The target is 8-oxo-dGTP diphosphatase from Rhodobacterales, with the sequence: MNKRSSQYACALIVRDNQVLLGRRAHFRAAYPNCWDFIGGKIETGESKEAALTRELAEEIAIVPTNPIYFEKIEDKHVCTDQPPVYHFYKVTEWQNGDPHINNHEHAHLAWFTLEQACDLSNLALPEYRNLLRSLLK

The starting binder is a 118-residue nanobody: QWQLVESGGGLVQAGGSLRLSCTASGFLFSRRFSGWYRQTAGNEREWVAFINASGRTIYADSVKGRFTISRDNAKNTVYLQMNSLKPEDTAVYYCATTNPDDPDKLSWGQGTPVTVSS

Predicted starting complex, target first:
């Protein structure tokens, strides 16, 4: 039986031409200690937008306003047969104040300019550099 | 079915080297990510090293520069080369990879103990 690829909703959170990234906790199975976007798995019966809202509230305590679908990326680096699919939404407005760590999924949050993010040696996926060039000036 | 078999642990003097092996049958390491973890008595299992299907490697800060994870696709084996060992590296070392029946879960080996003496 072939399992359907896992689907993820992820946020490109932008403020002042900077993007918010989270340093994945060291115990995470995939890409431990890497800088990654905030997001998580879309659960059975859940829309992409509902998953995005739930994950942002759970992980960084914000509620996105009018997220805009931006891009899809498949991660064949972790599974070539059934690569996970990441759906990215641009988020420039939100409620509940400044993002902060709200659970143990990330060890650190930080804002990066394009140059700073592309210079990270521990960015989770190399494809993120092109995504960031499309997102930031 | 599938199987995950670890080997290579033992007793070594500080400053020495050891190579751990993790051989899989029933699935291919080349198609998934895998890693090494370690655990001391009374503590949570600590991540040590990661390798993905593309061959990218990531290390915990405590072992960076001393340990090397690698994969031999012909032997379907993942290795952990441990150099410049310190007494604080003493632990049971575990190999882990995605479960062949459920890629959202991990499968673990039984562990191979490593003791580094002063």
């Amino acid at each position: 039986m072939n399992k359907r690829s896992s689907q993820y909703a992820c946020a490109l959170i932008v403020r002042d031409n900077q993007v918010l990234l989270g340093r994945r906790a060291h115990f995470r199975a995939a890409y431990p200690n890497c800088w990654d976007f905030i997001g998580g798995k879309i659960e059975t019966g859940e829309s992409k937008e509902a998953a995005l809202t739930r994950e942002l509230a759970e992980e960084i305590a914000i509620v996105p306003t009018n997220p805009i679908y931006f891009e899809k990326i498949e991660d064949k680096h972790v599974c070539t047969d059934q690569p996970p699919v990441y759906h990215f939404y641009k988020v420039t407005e939100w409620q509940n104040g400044d993002p902060h760590i709200n659970n143990h999924e990330h060890a650190h949050l930080a804002w990066f300019t394009l140059e700073q993010a592309c210079d990270l040696s521990n960015l989770a996926l190399p494809e993120y550099r092109n995504l960031l060039r499309s997102l930031l000036k | 079915q599938w199987q995950l078999v670890e080997s290579g642990g033992g007793l070594v003097q500080a400053g020495g080297s050891l190579r751990l092996s993790c051989t899989a049958s029933g699935f291919l390491f080349s198609r998934r990510f895998s890693g090494w973890y370690r655990q001391t008595a009374g503590n949570e299992r600590e991540w040590v090293a990661f390798i993905n299907a593309s061959g990218r490697t990531i290390y915990a800060d405590s072992v960076k520069g001393r340990f090397t994870i690698s994969r031999d696709n012909a032997k379907n084996t993942v290795y952990l080369q441990m150099n410049s060992l310190k007494p604080e590296d003493t632990a049971v070392y575990y190999c882990a990879t995605t479960n062949p029946d459920d890629p959202d879960k991990l499968s673990w080996g039984q562990g191979t103990p490593v003791t580094v003496s002063s």

Residues are numbered sequentially along each chain, not by an antibody scheme. All structures and binding outcomes here come from computation, and none has been measured.

The site consists mostly of loops. Along one stretch, target Ala29 to Cys34, binder Phe33, Trp47, Phe50, Ile58 and Leu106 make packing contacts. Along another, target His77, Val78 and Thr80 pair their backbones with binder Ala53, Phe33 and Arg31, respectively. Binder Arg31 also forms a salt bridge with target Asp81, as does binder Asp104 with target Lys41. Each design is built on, and compared with, the best so far, called the template.

Following A53R, the target is predicted to be bound less well than by the template. In CDR2, binder Ala53 rests against target His77 and hydrogen-bonds to its backbone. Arginine may be too large here, but the variant cannot be placed reliably, so its contacts are unknown. Alanine stays.

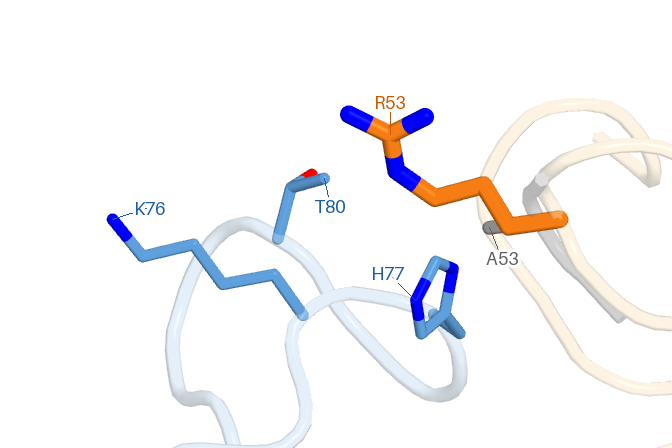
A53R is shown with the old side chain in gray, the new one in orange, and target Lys76, His77 and Thr80 in blue. Dashes in these pictures mark polar contacts in a single prediction; the text goes by what most predictions agree on, which may be fewer bonds.

For A53R+R56Y, the computed verdict is an impaired binder. The added change replaces binder Arg56, which hydrogen-bonds to the backbone of target Leu123 and Ala124. The pose is again uncertain, and neither change is kept.

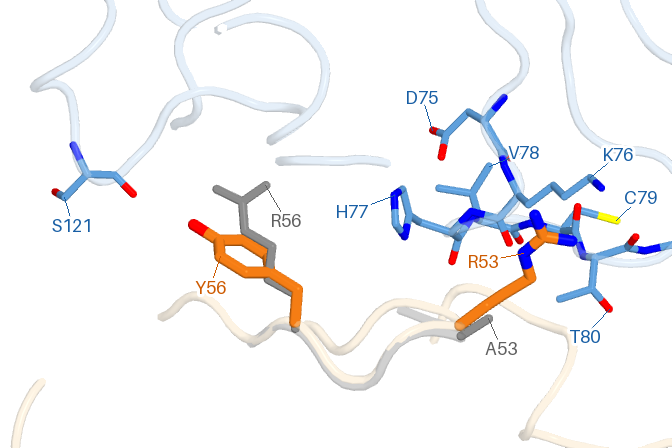
A53R+R56Y is laid onto the template's pose, near target Asp75 to Asp81 and Ser121.

S54H modifies the binder next, and its predicted affinity falls. Binder Ser54 hydrogen-bonds to target His77. A histidine ring may be unable to reproduce that geometry, though there is no dependable structure to check. The template stands.

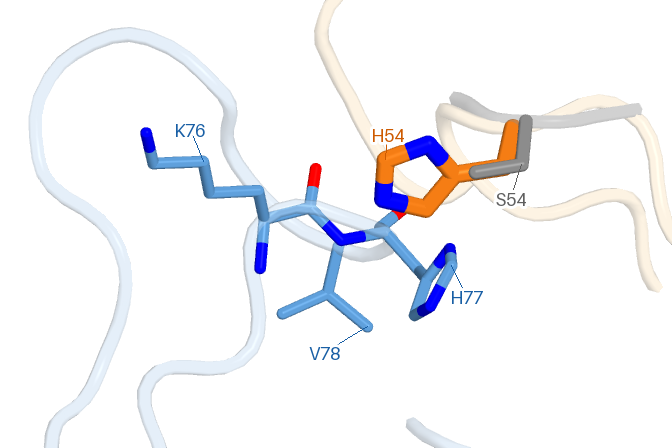
S54H is laid onto the template's pose, beside target Lys76, His77 and Val78.

With R56Y alone, the target is expected to be bound less well, and the binder's placement is unclear. Arginine is long, flexible and good at donating hydrogen bonds to backbone carbonyls, a job that tyrosine probably does poorly here. Binder Arg56 remains.

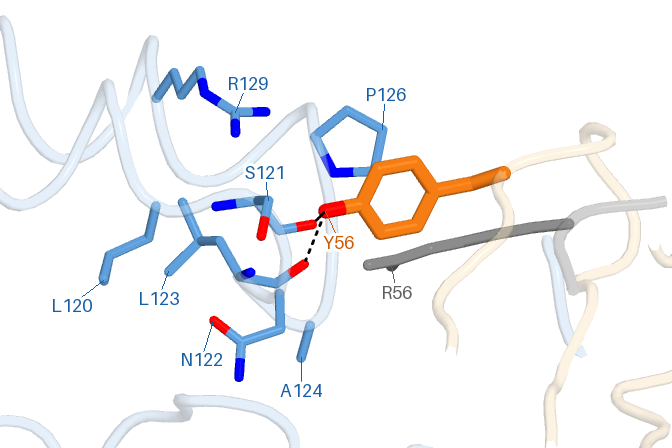
R56Y appears with target Leu120 to Ala124, Pro126 and Arg129.

The verdict on F50L+R56K+P103Q is weaker predicted binding. The design removes the ring lying against target Ala30, Tyr31 and Pro32, shortens the basic side chain at binder position 56, and replaces a proline that has no consistent target contact. No trustworthy pose emerges to help separate these effects, and all three changes are dropped.

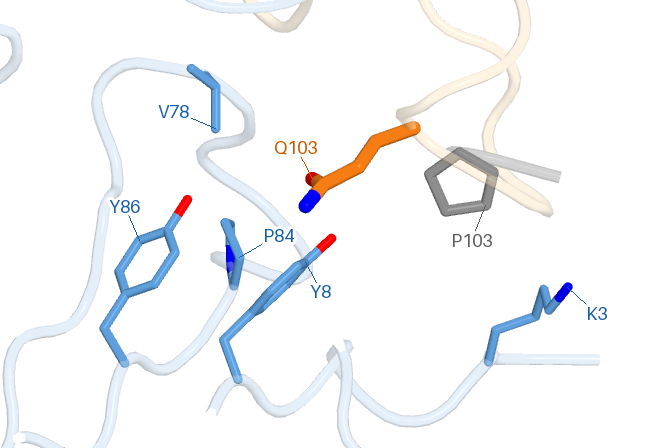
P103Q is laid onto the template's pose, near target Lys3, Tyr8, Val78, Pro84 and Tyr86.

When the binder takes N52T, its modelled affinity rises sharply. Threonine leans on target His77, as asparagine does, but the neighbours rearrange. Binder Phe33 trades target Ala29 for Tyr31 and Pro32, binder Phe50 trades target Ala30 for Cys34, and binder Ile58 leaves target Tyr31. The compact, branched threonine may let the binder's rings settle more snugly. This design becomes the template.

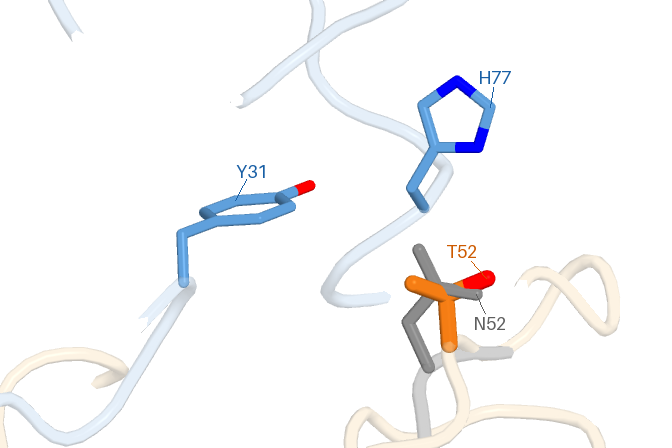
N52T is shown beside target Tyr31 and His77.

Following D101G, the target is predicted to be bound better. In CDR3, binder Asp101 gives up a salt bridge with target Lys3, while the glycine backbone hydrogen-bonds to target Ser6 and Gln82. Glycine can adopt conformations that other residues resist, which plausibly lets the loop draw closer. The change is carried forward.

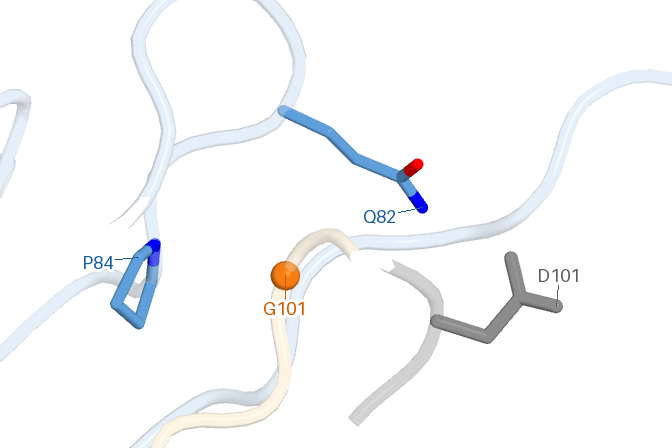
D101G is shown near target Gln82 and Pro84, with the earlier binder laid onto the variant's pose.

For R32I+T52S, the prediction is a severely impaired binder. Binder Arg32 only grazes target His77, Val78 and Cys79, and isoleucine grazes just Val78. Serine, lacking threonine's methyl group, hardly reaches target His77. That lost packing is a plausible cause, but neither change is tested alone. Both are discarded.

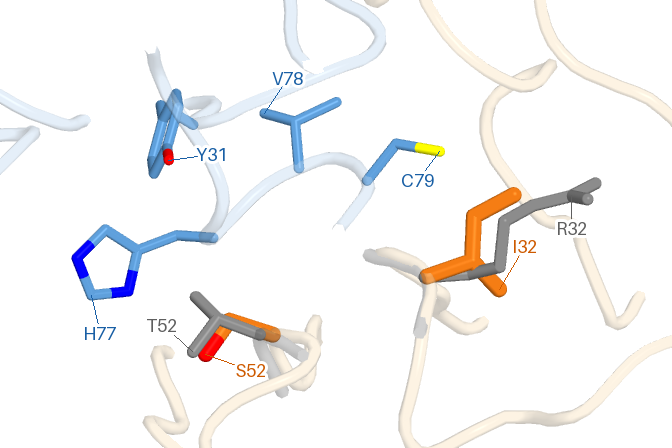
R32I+T52S appears with target Tyr31, His77, Val78 and Cys79.

With F33Y+S54Y+I58N, the binder's computed affinity rises. Binder Tyr33 preserves phenylalanine's contacts with target Ala30, Tyr31 and Val78, and its hydroxyl adds a hydrogen bond to the target Tyr31 backbone. Binder Tyr54 exchanges serine's hydrogen bond for packing across target Lys76, His77 and Thr80. The earlier histidine result is therefore unlikely to reflect bulk alone, although the template differs. Binder Asn58 only brushes target Cys34 and Asn122, loosening isoleucine's contact with the latter. Binder Arg31 also loses packing against target Thr80, and binder Arg56 a hydrogen bond to target Ser121. The three changes enter the template together, with their separate contributions unknown.

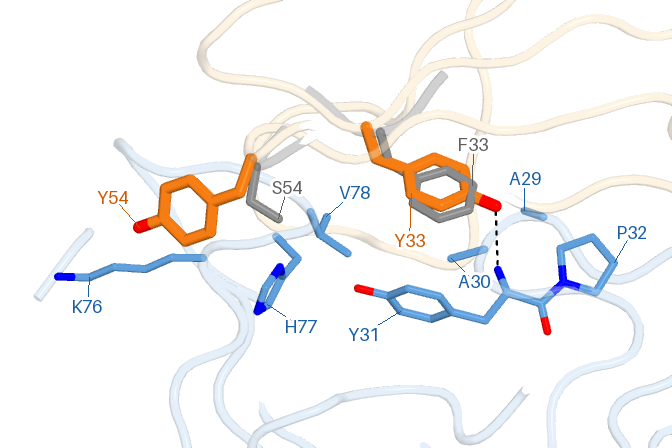
F33Y and S54Y are shown with target Ala29 to Pro32 and Lys76 to Val78.

After Y33V, the target is expected to be bound far less well. Valine retains the backbone pairing and packing with target Val78, but loses target Ala30 and Tyr31. Binder Tyr37 also loses its hydrogen bond to the target Ala29 backbone. This suggests that an aromatic ring is needed to span the two target loops. Tyrosine stays.

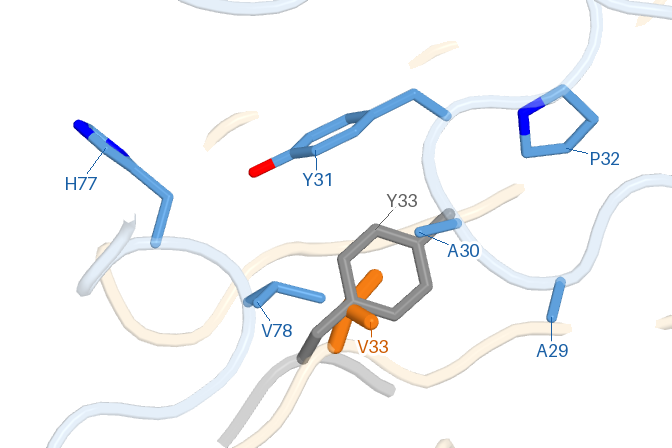
Y33V is shown among target Ala29 to Pro32, His77 and Val78.

The computed verdict on L106R is a roughly equivalent binder. Arginine lies against target Ala29 as leucine does, presumably using its hydrocarbon stem. A backbone hydrogen bond between binder Pro103 and target Ala30 disappears with little net effect. The template keeps leucine.

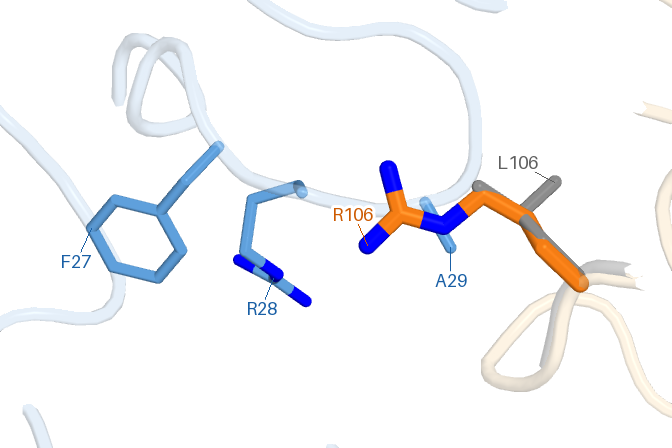
L106R appears beside target Phe27, Arg28 and Ala29.

F50V+A53G+D102S alters both CDR2 and CDR3, and predicted affinity falls steeply. Binder Phe50 covers target Tyr31, Pro32 and Cys34, whereas valine reaches only Pro32. Binder Gly53 loses alanine's backbone bond to target His77 and scarcely touches it. Binder Ser102 replaces a salt bridge to target Lys41 with glancing contacts at target Ser6, Tyr8 and Val78. Any of these losses could matter, and a new hydrogen bond from binder Thr98 to target Val78 evidently does not compensate. The design is set aside.

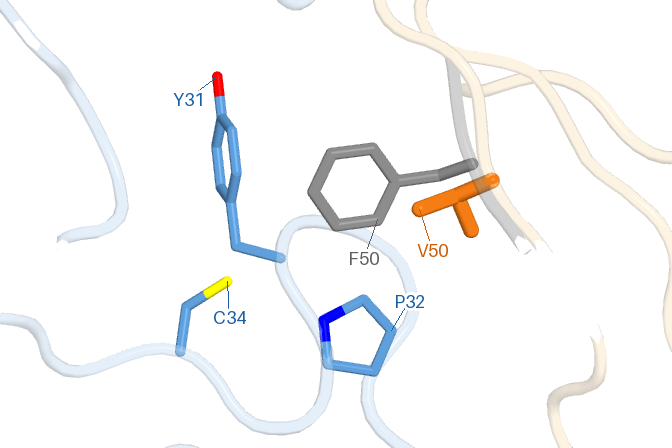
F50V is shown with target Tyr31, Pro32 and Cys34.

Following R31N, the target is predicted to be bound about as well as before. Asparagine preserves the backbone pairing with target Thr80 and adds a hydrogen bond to that residue, but forfeits the salt bridge to target Asp81. Either the trade is even or this side chain matters little. Arginine is retained.

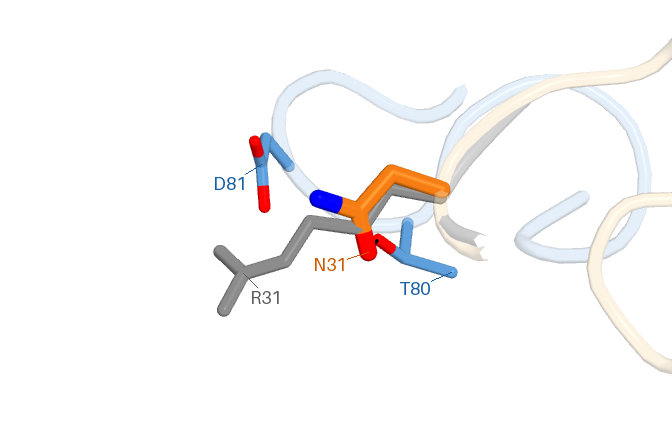
R31N appears beside target Thr80 and Asp81.

For T98L+P103I, the modelled verdict is an improved binder. Binder Leu98 extends threonine's contact with target Val78 to Ala29 and Ala30. Binder Ile103 keeps proline's packing against target Tyr8, Val78 and Pro84, and adds Ala30 and Tyr86. Its backbone, which unlike proline's has an amide hydrogen, bonds to target Tyr8 instead of Ala30. Nearby, binder Asp104 swaps packing against target Tyr8 for a salt bridge with Lys41. Fuller burial of this largely nonpolar patch probably helps, and the pair joins the template.

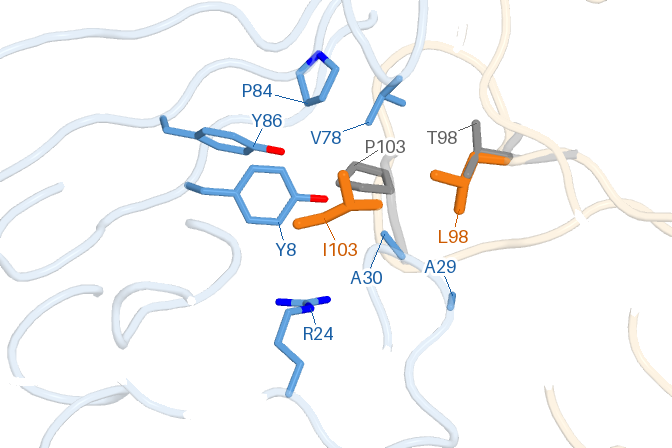
T98L+P103I is shown with target Tyr8, Arg24, Ala29, Ala30, Val78, Pro84 and Tyr86.

When the binder takes R31K, its expected affinity holds roughly steady. Lysine maintains both the backbone pairing with target Thr80 and the salt bridge with target Asp81, while adding some packing against the latter. Such similar chemistry fits a similar result, and the template is unchanged.

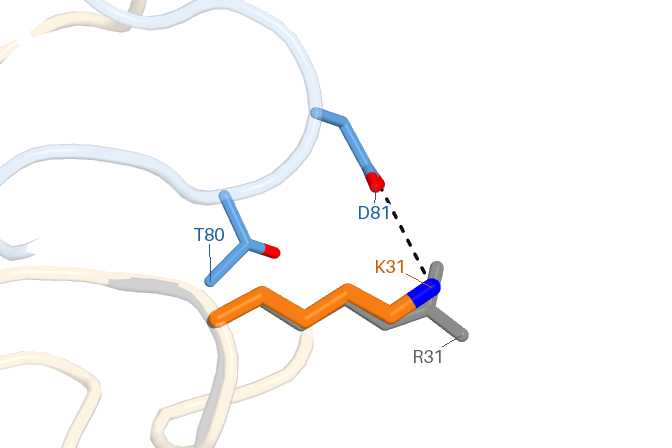
R31K appears beside target Thr80 and Asp81.

After K105R, the target is predicted to be bound about equally well. Binder Lys105 only skims target Ala29, while arginine ends up near the likewise positive target Lys41. Any repulsion seems small, and the template keeps lysine.

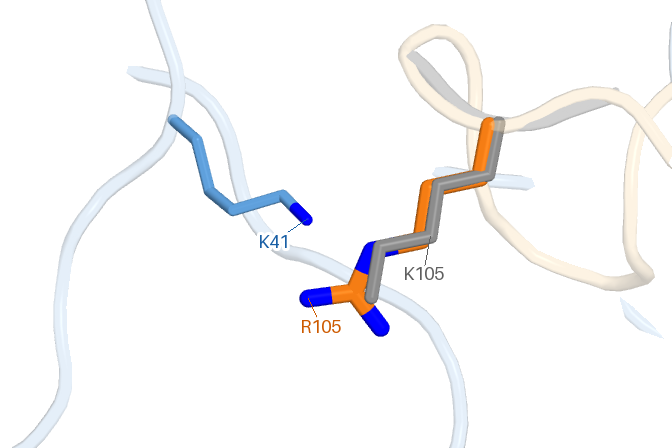
K105R is shown near target Lys41.

For Y33F+T52N+G101D, which restores three starting residues, the computed verdict is a greatly impaired binder. Binder Phe33 still packs well but cannot make the hydroxyl's bond to target Tyr31, and binder Tyr37 loses its bond to target Ala29. Binder Asp101 regains the salt bridge with target Lys3 at the expense of backbone bonds to target Ser6 and Gln82. Binder Asn52 keeps its packing and even adds a hydrogen bond to target His77, a reminder that extra contacts do not guarantee a better design. The result agrees with the earlier single changes at binder positions 52 and 101, but does not isolate position 33. The template stands.

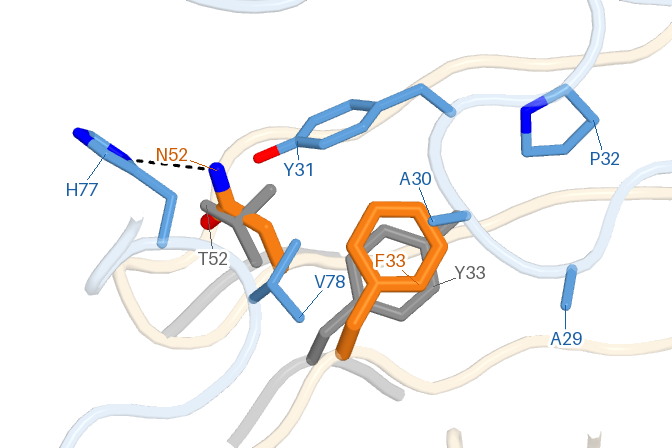
Y33F and T52N are shown with target Ala29 to Pro32, His77 and Val78.

The best design overall carries F33Y+N52T+S54Y+I58N+T98L+D101G+P103I. Its interface is modelled with confidence, and it is predicted to bind far better than the starting nanobody. Its sequence is: QWQLVESGGGLVQAGGSLRLSCTASGFLFSRRYSGWYRQTAGNEREWVAFITAYGRTNYADSVKGRFTISRDNAKNTVYLQMNSLKPEDTAVYYCATLNPGDIDKLSWGQGTPVTVSS

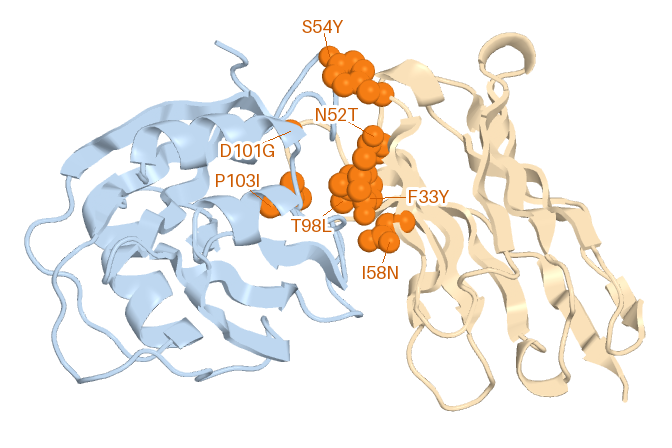
The whole final complex has the target in pale blue and the binder in pale orange, with side chains that differ from the start as orange spheres.

Against this target, the predictions favor a binder that bridges the loops around target Tyr31 and His77. That calls for an aromatic ring at binder position 33, probably another at 50, threonine at 52, alanine at 53, and arginine at 56 to reach the target backbone. In CDR3, they favor glycine at 101 for close backbone pairing, and the hydrophobic pair Leu98 and Ile103 around target Val78. Binder Tyr54 and the acidic residues facing target Lys41 fit this picture, though none is tested alone. Binder positions 31, 105 and 106 tolerate the substitutions tried, without clear gain. The changes to avoid are shrinking the central rings, replacing threonine at 52, and introducing arginine at 53, histidine at 54, tyrosine at 56 or aspartate at 101.